Client: What is the target, and where does the binder sit?

Consultant: It is an antibiotic biosynthesis monooxygenase from Luteitalea pratensis, or possibly one domain of it. The site is a helical surface rich in small and nonpolar side chains.

Client: The target sequence is MSEASVEVRVEWSVLPPQVDAVGGVLHALLSATRGEPGCRTCTLATDMGTLVTLRLREVWDSEDALRQHLRSPRFEALASLLESAITQPRVEFVLPTGTRGFEYARGVRDAIEGTR

The starting minibinder, our first baseline, is QELFLPEIDDKGKLRFLYKSSSGHPMIQFVNFASQMNKYDLKYDDAYEVFSEFIEYLKENGKINDEEYELYKEIIEVYLSYKFKKKKKKKKKKK

Predicted starting complex, target first:
Amino acid sequence: MSEASVEVRVEWSVLPPQVDAVGGVLHALLSATRGEPGCRTCTLATDMGTLVTLRLREVWDSEDALRQHLRSPRFEALASLLESAITQPRVEFVLPTGTRGFEYARGVRDAIEGTR
Amino acid sequence: QELFLPEIDDKGKLRFLYKSSSGHPMIQFVNFASQMNKYDLKYDDAYEVFSEFIEYLKENGKINDEEYELYKEIIEVYLSYKFKKKKKKKKKKK
Repeated sequence: MSEASVEVRVEWSVLPPQVDAVGGVLHALLSATRGEPGCRTCTLATDMGTLVTLRLREVWDSEDALRQHLRSPRFEALASLLESAITQPRVEFVLPTGTRGFEYARGVRDAIEGTR
Repeated sequence: QELFLPEIDDKGKLRFLYKSSSGHPMIQFVNFASQMNKYDLKYDDAYEVFSEFIEYLKENGKINDEEYELYKEIIEVYLSYKFKKKKKKKKKKK
């Protein structure tokens, strides 16, 4: 069975004094996320500067696996960490049909009909 | 605005001290962890203080049972990562 993998890309910035705690908690949260069915990879990168930019990338085996992740408390916790952002976070879901923003996740979590 | 802070109590022990709270419990957790990084604690002492914090969240209805179990897992992995990283550096040779 061949299904196209899908990606989640999240980028946000935090104040430098927060990076150790945010990064450490993210490490633990991504460790839990990697245990979810269909998670292929989860990586976190940091770019040091005046603000610290966090770049999260997740690769899932299928859109169905991604949708299950989006309903989980692990994703809820991840999404809440974006409240630490100094600037508007960038959230992208790279799907076979194109790239979607955060509204995609909101729709899946709200259990609105027609989840795909 | 509102914070959860670790602080040295009147007996010299590092304890969880609630001053106020707002935002999602995970953000409160991260802010608490950031303050904890200011202290050079042993694993067991840090675990105790983090455990007091999430017990407070649960007892005050800020997190449910499922979230409590996730936060426990996060504490264990977070602290293990910090202390295993420290142990790897001490044992690294050549």

Consultant: All structures and binding outcomes here are computed, and none has been measured.

Client: Take glutamate in place of binder His24, valine for Ile27, histidine for Asn37 and glycine for Glu73. His24 hydrogen-bonds to target Ser80, Ile27 rests on target Ser80, Leu81, Glu83 and Ser84, and the others hardly reach the target. Is this mutant predicted to outperform the baseline?

Consultant: No, it underperforms badly, with no reliable pose. Glutamate may be repelled by nearby target Glu76, and glycine can loosen a helix.

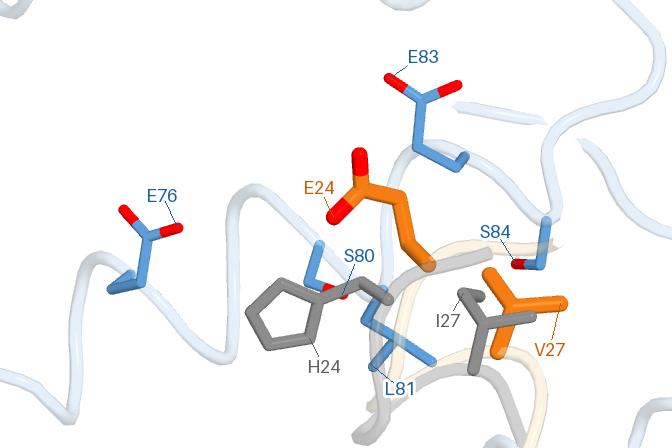
Binder changes Ile27 to valine and His24 to glutamate near target Ser80 and Leu81, with old side chains gray, new ones orange and target residues blue. Only one of the repeated predictions is pictured each time, with dashes for its possible hydrogen bonds; the text goes by what most predictions agree on, which may be fewer bonds.

Client: Try phenylalanine in place of Met26, alanine for Glu66, proline for Val77 and histidine for Tyr78. The originals touch, respectively, target Ala77 and Leu81; Pro73; Ala28; and Gly24 and Val25. Is this expected to out-bind the baseline?

Consultant: No, it is predicted to fall far short, and its placement is uncertain. Proline plausibly disrupts the binder's third helix, though four changes share the blame.

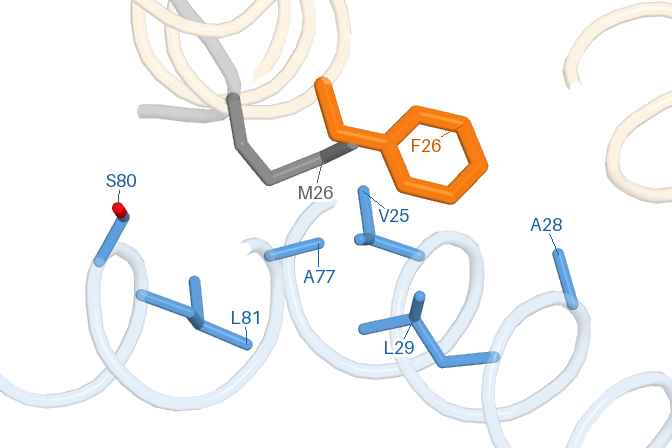
Phenylalanine replacing binder Met26, near target Ala77 and Leu81.

Client: Consider glutamine in place of Ile27, lysine for Glu66, tyrosine for Glu67 and aspartate for Tyr81. Glu67 sits near the like-charged target Glu76, and Tyr81 lies against target His27. Which way does predicted affinity shift?

Consultant: Neither way, roughly. Gln27 only grazes the target and Lys66 loses steady contact, while Tyr67 hydrogen-bonds to target Glu76 and Asp81 to target His27. New bonds may offset lost packing.

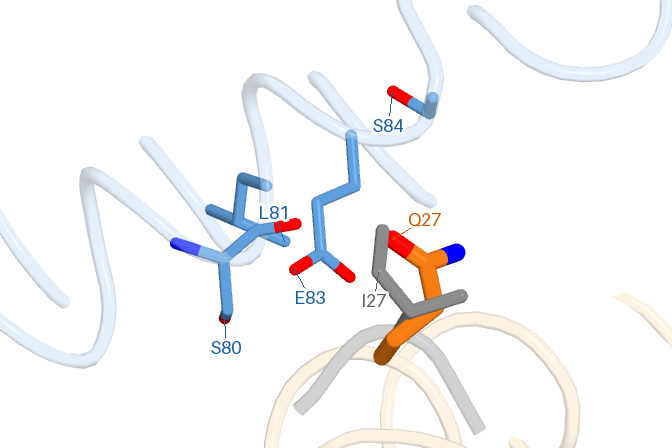
Glutamine replacing binder Ile27, near target Ser80, Leu81 and Ser84.

Client: What is the impact of asparagine in place of Ile27, arginine for Phe29 and glutamine for Ser34? Phe29 covers target Val25, and Ser34 brushes target Ala21.

Consultant: Predicted binding strength decreases sharply, and no dependable complex emerges. Charged arginine probably makes a poor cover for a nonpolar valine.

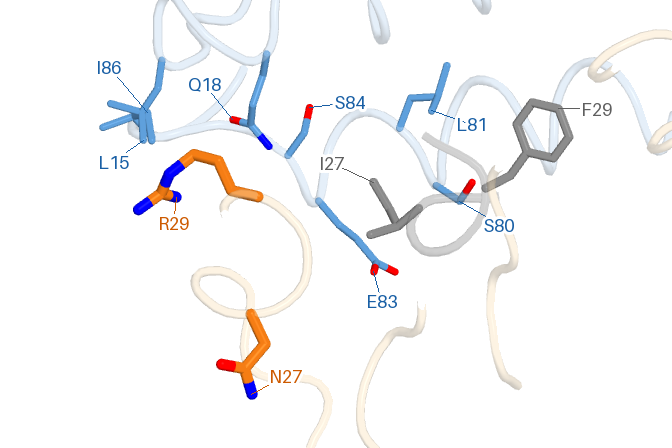
Asparagine and arginine replacing binder Ile27 and Phe29, overlaid on the baseline pose near target Gln18 and Leu81.

Client: With methionine in place of both Ile74 and Val77, which flank target Ala28, would predicted binding be weaker or stronger?

Consultant: Probably neither. Both keep that contact, with Met74 adding target Leu29 and Met77 target Ser31. Binder Tyr81 gains target Gly24, while binder Val30 leaves target Ala21. Longer nonpolar chains seem tolerated here.

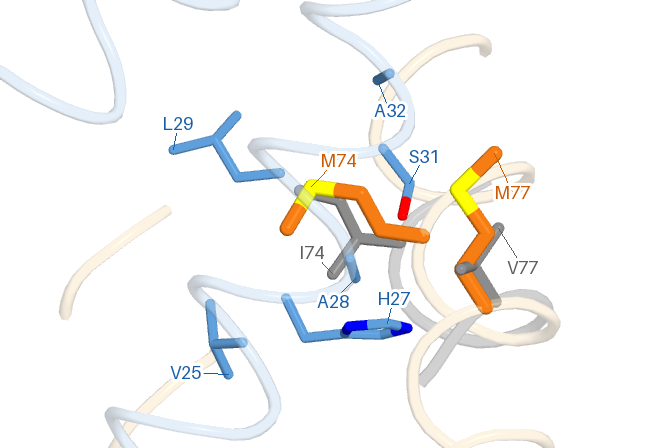
Methionines replacing binder Ile74 and Val77, around target Ala28, Leu29 and Ser31.

Client: Now leucine in place of Glu7, aspartate for Ser20, lysine for His24 and valine for Ile27. The first two lack steady contacts; the last two meet target Ser80. Is affinity expected to be gained or lost?

Consultant: Likely lost, heavily, with no trustworthy pose. Mutants with either charge at binder position 24 have now fared poorly, so histidine's shape may matter, but both also carry Val27.

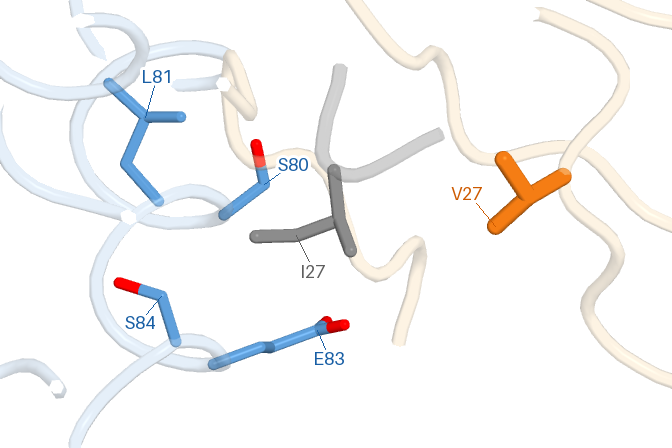
Valine replacing binder Ile27, overlaid on the baseline pose near target Leu81 and Ser84.

Client: Does aspartate in place of Ile27, by target Leu81, with phenylalanine for Ile74, on target Ala28, outperform the baseline?

Consultant: No, the prediction is much worse and the docking unresolved. Aspartate would put negative charge near target Glu83, and a rigid ring may not fit where flexible methionine does.

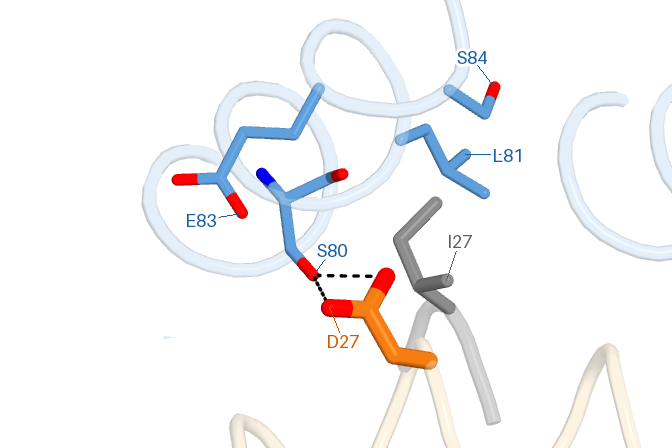
Aspartate replacing binder Ile27, near target Leu81 and Glu83.

Client: Take leucine in place of Ile27, aspartate for Phe29, tyrosine for Glu67 and aspartate for Glu73. This involves contacts with target Leu81 and Val25, the like charge at Glu76 and a light touch on Ala32. Can it out-bind the baseline, as modelled?

Consultant: No, it falls well short in the prediction, without a settled pose. Again, replacing the ring over target Val25 with a charge is a plausible cause.

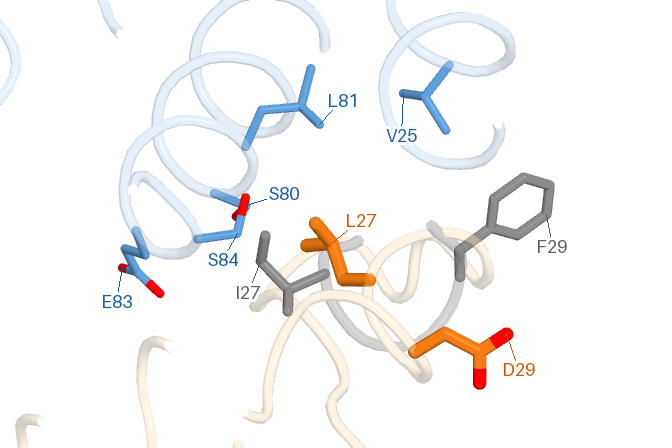
Leucine and aspartate replacing binder Ile27 and Phe29, near target Leu81 and Val25.

Client: Which way does computed affinity move with aspartate in place of Asn37, which skims target Asp20 and Ala21, and proline for Glu66, which leans on target Pro73?

Consultant: Downward, most likely. Asp37 makes no lasting contact and Pro66 scarcely reaches target Pro73, although binder Ile74 gains target Leu29. Repulsion from target Asp20 or helix strain from proline could be responsible.

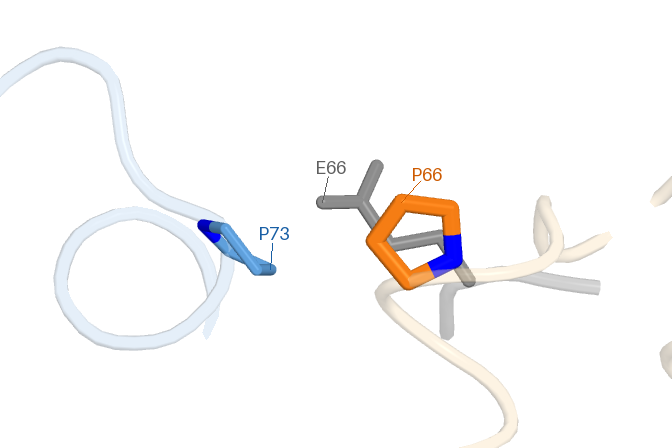
Proline replacing binder Glu66, beside target Pro73.

Client: What is the impact of methionine in place of Val30, tryptophan for Ala33 and leucine for Ser34? Val30 nestles among target Ala21, Val22, Val25 and Leu81, while the other two graze that patch.

Consultant: Computed binding strength drops steeply, and the pose becomes unreliable. Three larger side chains probably crowd the binder's first helix off the surface.

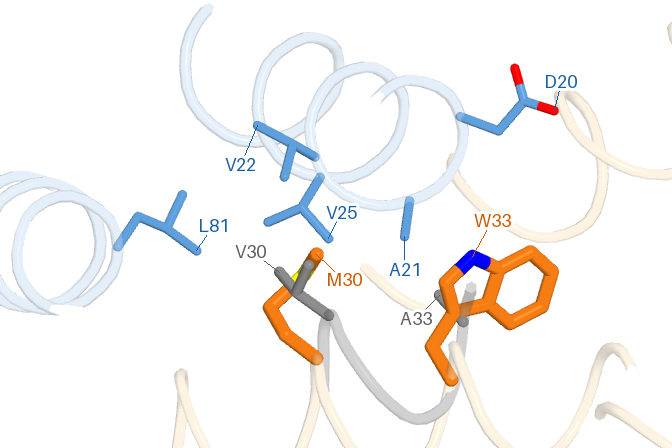
Methionine and tryptophan replacing binder Val30 and Ala33, near target Ala21, Val22 and Val25.

Client: Take alanine in place of Asn37, at the fringe near target Asp20, and isoleucine for Val77, on target Ala28. Is this mutant predicted to bind more weakly or more strongly?

Consultant: Probably neither; the prediction is about level with the baseline. Ala37 has no steady partner, and Ile77 keeps target Ala28 while adding Ser31. As with methionine, the extra reach appears to bring little.

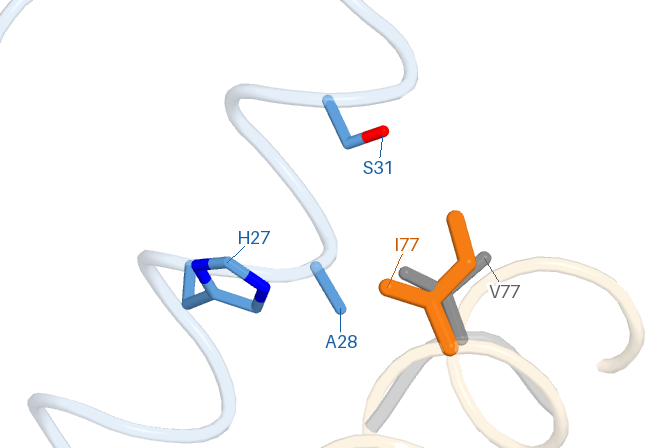
Isoleucine replacing binder Val77, near target Ala28 and Ser31.

Client: Assess tyrosine in place of that same Asn37, with phenylalanine for Tyr78, which lies over target Gly24 and Val25. Gain or loss?

Consultant: A predicted loss. Tyr37 settles against target Asp20 and Phe78 keeps both partners, so the contacts don't explain it. Either the added bulk or the missing hydroxyl could matter.

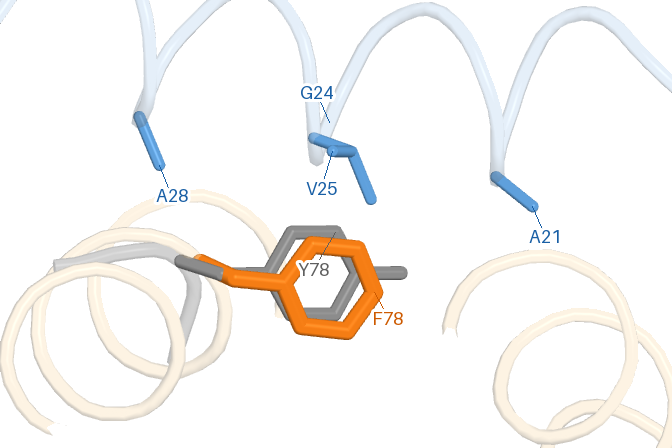
Phenylalanine replacing binder Tyr78, over target Gly24 and Val25.

Client: Try arginine in place of Val30, serine for Ala33, tyrosine for Glu67 and leucine for Tyr81. The first two face the patch around target Val25, the others target Glu76 and His27. Does this outperform the baseline?

Consultant: No, it is predicted to do far worse, with no clear binding mode. Arginine would bring bulk and charge into a snug nonpolar spot, which may be the main problem.

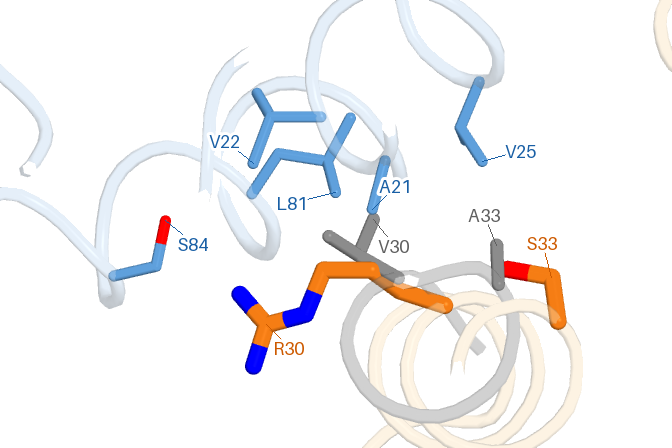
Arginine and serine replacing binder Val30 and Ala33, near target Val22, Val25 and Leu81.

Client: Can isoleucine in place of Met26, which contacts target Ala77 and Leu81, with leucine for Ile74, on target Ala28, be expected to out-bind the baseline?

Consultant: Yes, by prediction it can, and it becomes the baseline. Both keep their partners, with Ile26 adding target Val25 and Leu74 target Leu29. Binder Tyr81 gains target Gly24, while binder Ile27 leaves target Ser80. Fuller nonpolar packing may explain it, though Met74 reaches target Leu29 too, in a mutant that only ties.

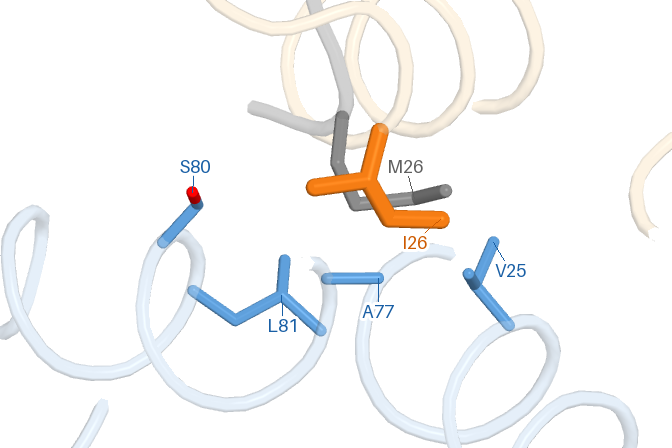
Isoleucine replacing binder Met26, among target Val25, Ala77 and Leu81.

Client: Consider valine in place of Ile27, glutamine for Ser34, leucine for Phe53 and histidine for Tyr81. Ile27 now rests on target Leu81, Ser34 brushes target Ala21, Phe53 has no steady contact, and Tyr81 covers target Gly24 and His27. Which way does modelled affinity shift?

Consultant: Upward, the prediction says, and all four are carried forward. Val27 keeps target Leu81, Gln34 reaches target Gln18, His81 retains target His27, and Leu53 stays off the interface. Binder His24 gains a hydrogen bond to target Glu76, and binder Val30 now presses on target Leu81, suggesting better seating. Val27 and Gln34 also occur in poor mutants, so context evidently matters.

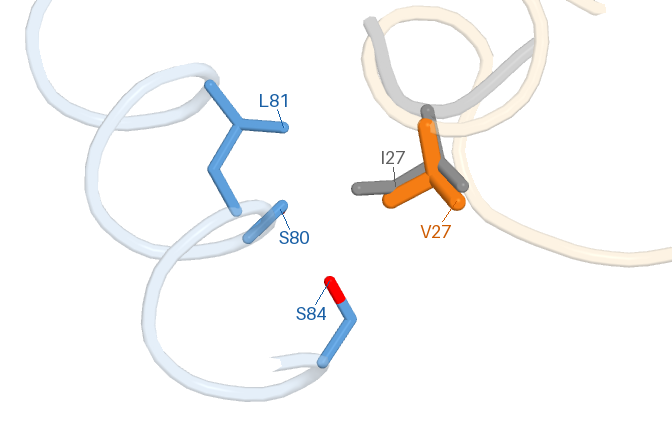
Valine replacing binder Ile27, near target Ser80, Leu81 and Ser84.

Client: What is the impact of serine in place of Glu66, against target Pro73, and histidine for Tyr78, over target Gly24 and Val25?

Consultant: Predicted binding strength falls greatly. Ser66 hardly meets target Pro73, and His78 keeps target Gly24 but loses Val25. Binder Val30 loses target Leu81, though binder Leu70 gains target Leu29. I suspect the smaller, more polar ring, since the Lys66 mutant gives up target Pro73 and still ties.

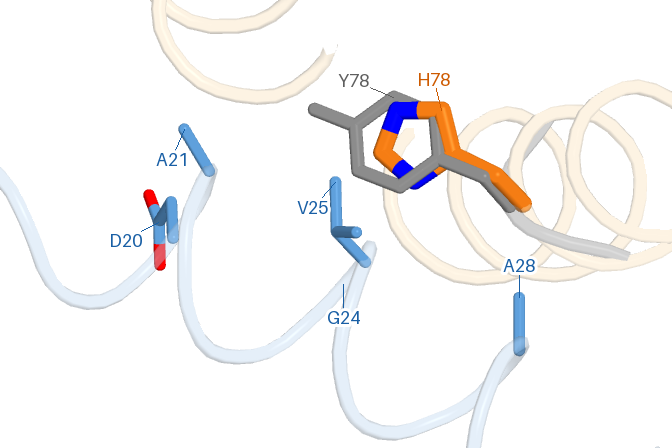
Histidine replacing binder Tyr78, near target Gly24 and Val25.

Client: Take phenylalanine in place of Tyr18, methionine for Asn31 and glutamine for Lys82, none of which steadily touches the target. Is predicted binding weaker or stronger?

Consultant: Stronger, most likely, and this becomes the baseline. Gln82 hydrogen-bonds to target Asp20, while Phe18 and Met31 still lack stable contacts. That bond may secure the interface's edge, although the other two could help through the binder's fold.

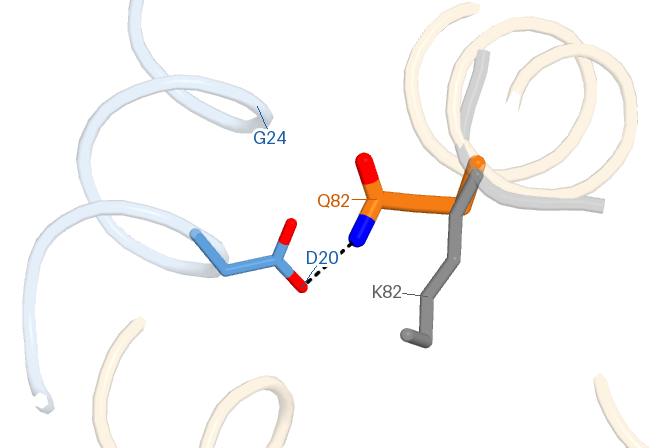
Glutamine replacing binder Lys82, near target Asp20 and Gly24.

Client: Assess lysine in place of Ile26, tyrosine for Phe29, alanine for Glu66 and threonine for Glu67. Ile26 touches target Val25, Ala77 and Leu81, Phe29 shares that valine, and the glutamates adjoin target Pro73 and Glu76. Gain or loss?

Consultant: A large loss of predicted affinity, with no credible pose. Burying lysine's charge in the nonpolar center is the most plausible cost.

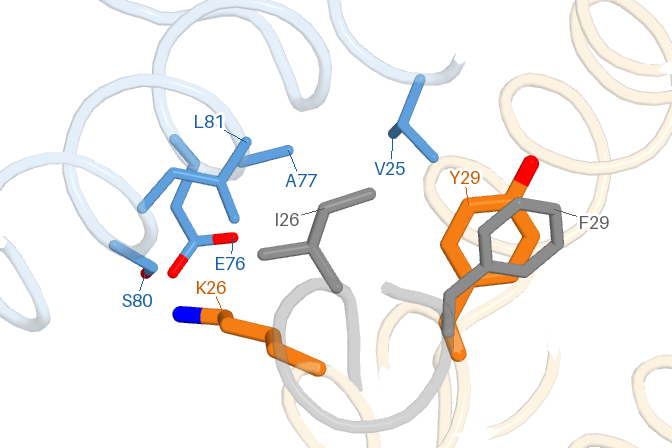
Lysine and tyrosine replacing binder Ile26 and Phe29, overlaid on the baseline pose near target Val25, Ala77 and Leu81.

Client: Try aspartate in place of His24, glutamine for Leu70, valine for Glu73 and tyrosine for His81. His24 hydrogen-bonds to target Glu76 and Ser80; the others touch, respectively, target Pro73 and Arg74; Ala32; and His27. Does this outperform the baseline?

Consultant: No, it is predicted to underperform severely, and its position is undetermined. Aspartate would face target Glu76 with a like charge, and glutamine may pack less well than leucine.

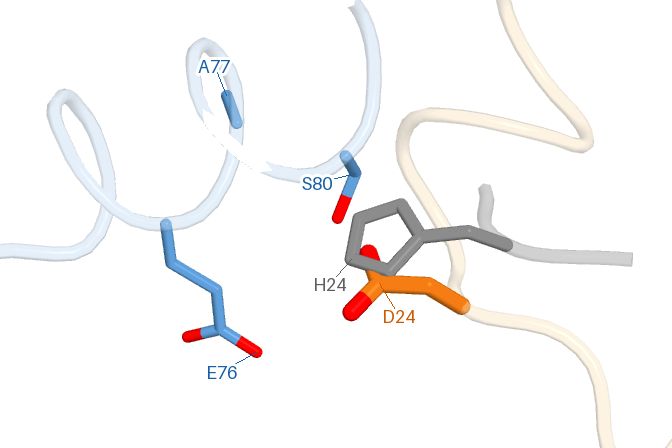
Aspartate replacing binder His24, near target Glu76 and Ser80.

Client: Which design is best overall?

Consultant: The standing baseline, with Phe18, Ile26, Val27, Met31, Gln34, Leu53, Leu74, His81 and Gln82. It is predicted to bind far better than the start, with a confidently modelled interface.

Its sequence is QELFLPEIDDKGKLRFLFKSSSGHPIVQFVMFAQQMNKYDLKYDDAYEVFSELIEYLKENGKINDEEYELYKELIEVYLSHQFKKKKKKKKKKK

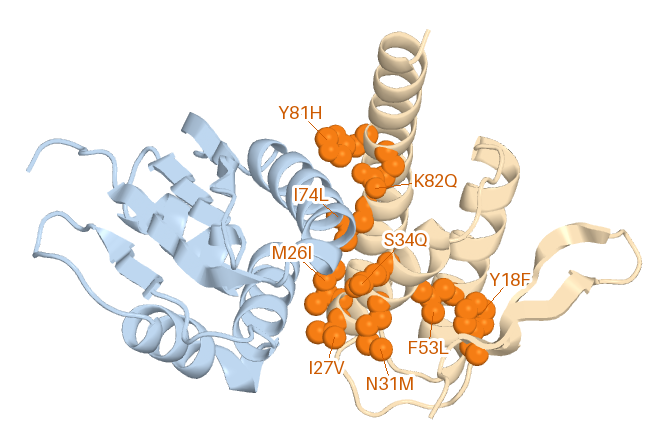
The final complex, with the target pale blue, the binder pale orange and side chains differing from the start as orange spheres.

Client: So what does this target want from a binder?

Consultant: The predictions favor a nonpolar center built from two binder helices. One places Ile26, Phe29 and compact Val30 against the patch formed by target Val22, Val25, Ala77 and Leu81. The other lays Leu70 on target Pro73 and Arg74, aliphatic Leu74 and Val77 around target Ala28, and Tyr78 over target Gly24 and Val25.

At the rim they favor polar partners: binder His24 hydrogen-bonding to target Glu76 and Ser80, binder His81 against target His27, and binder Gln82 and Lys85 meeting target Asp20 through a hydrogen bond and a salt bridge.

They disfavor charge at binder positions 24, 26, 29 and 30, bulk around 30 and 33, helix prolines, and replacing Tyr78. Every mutant combines changes, so these preferences remain inferences.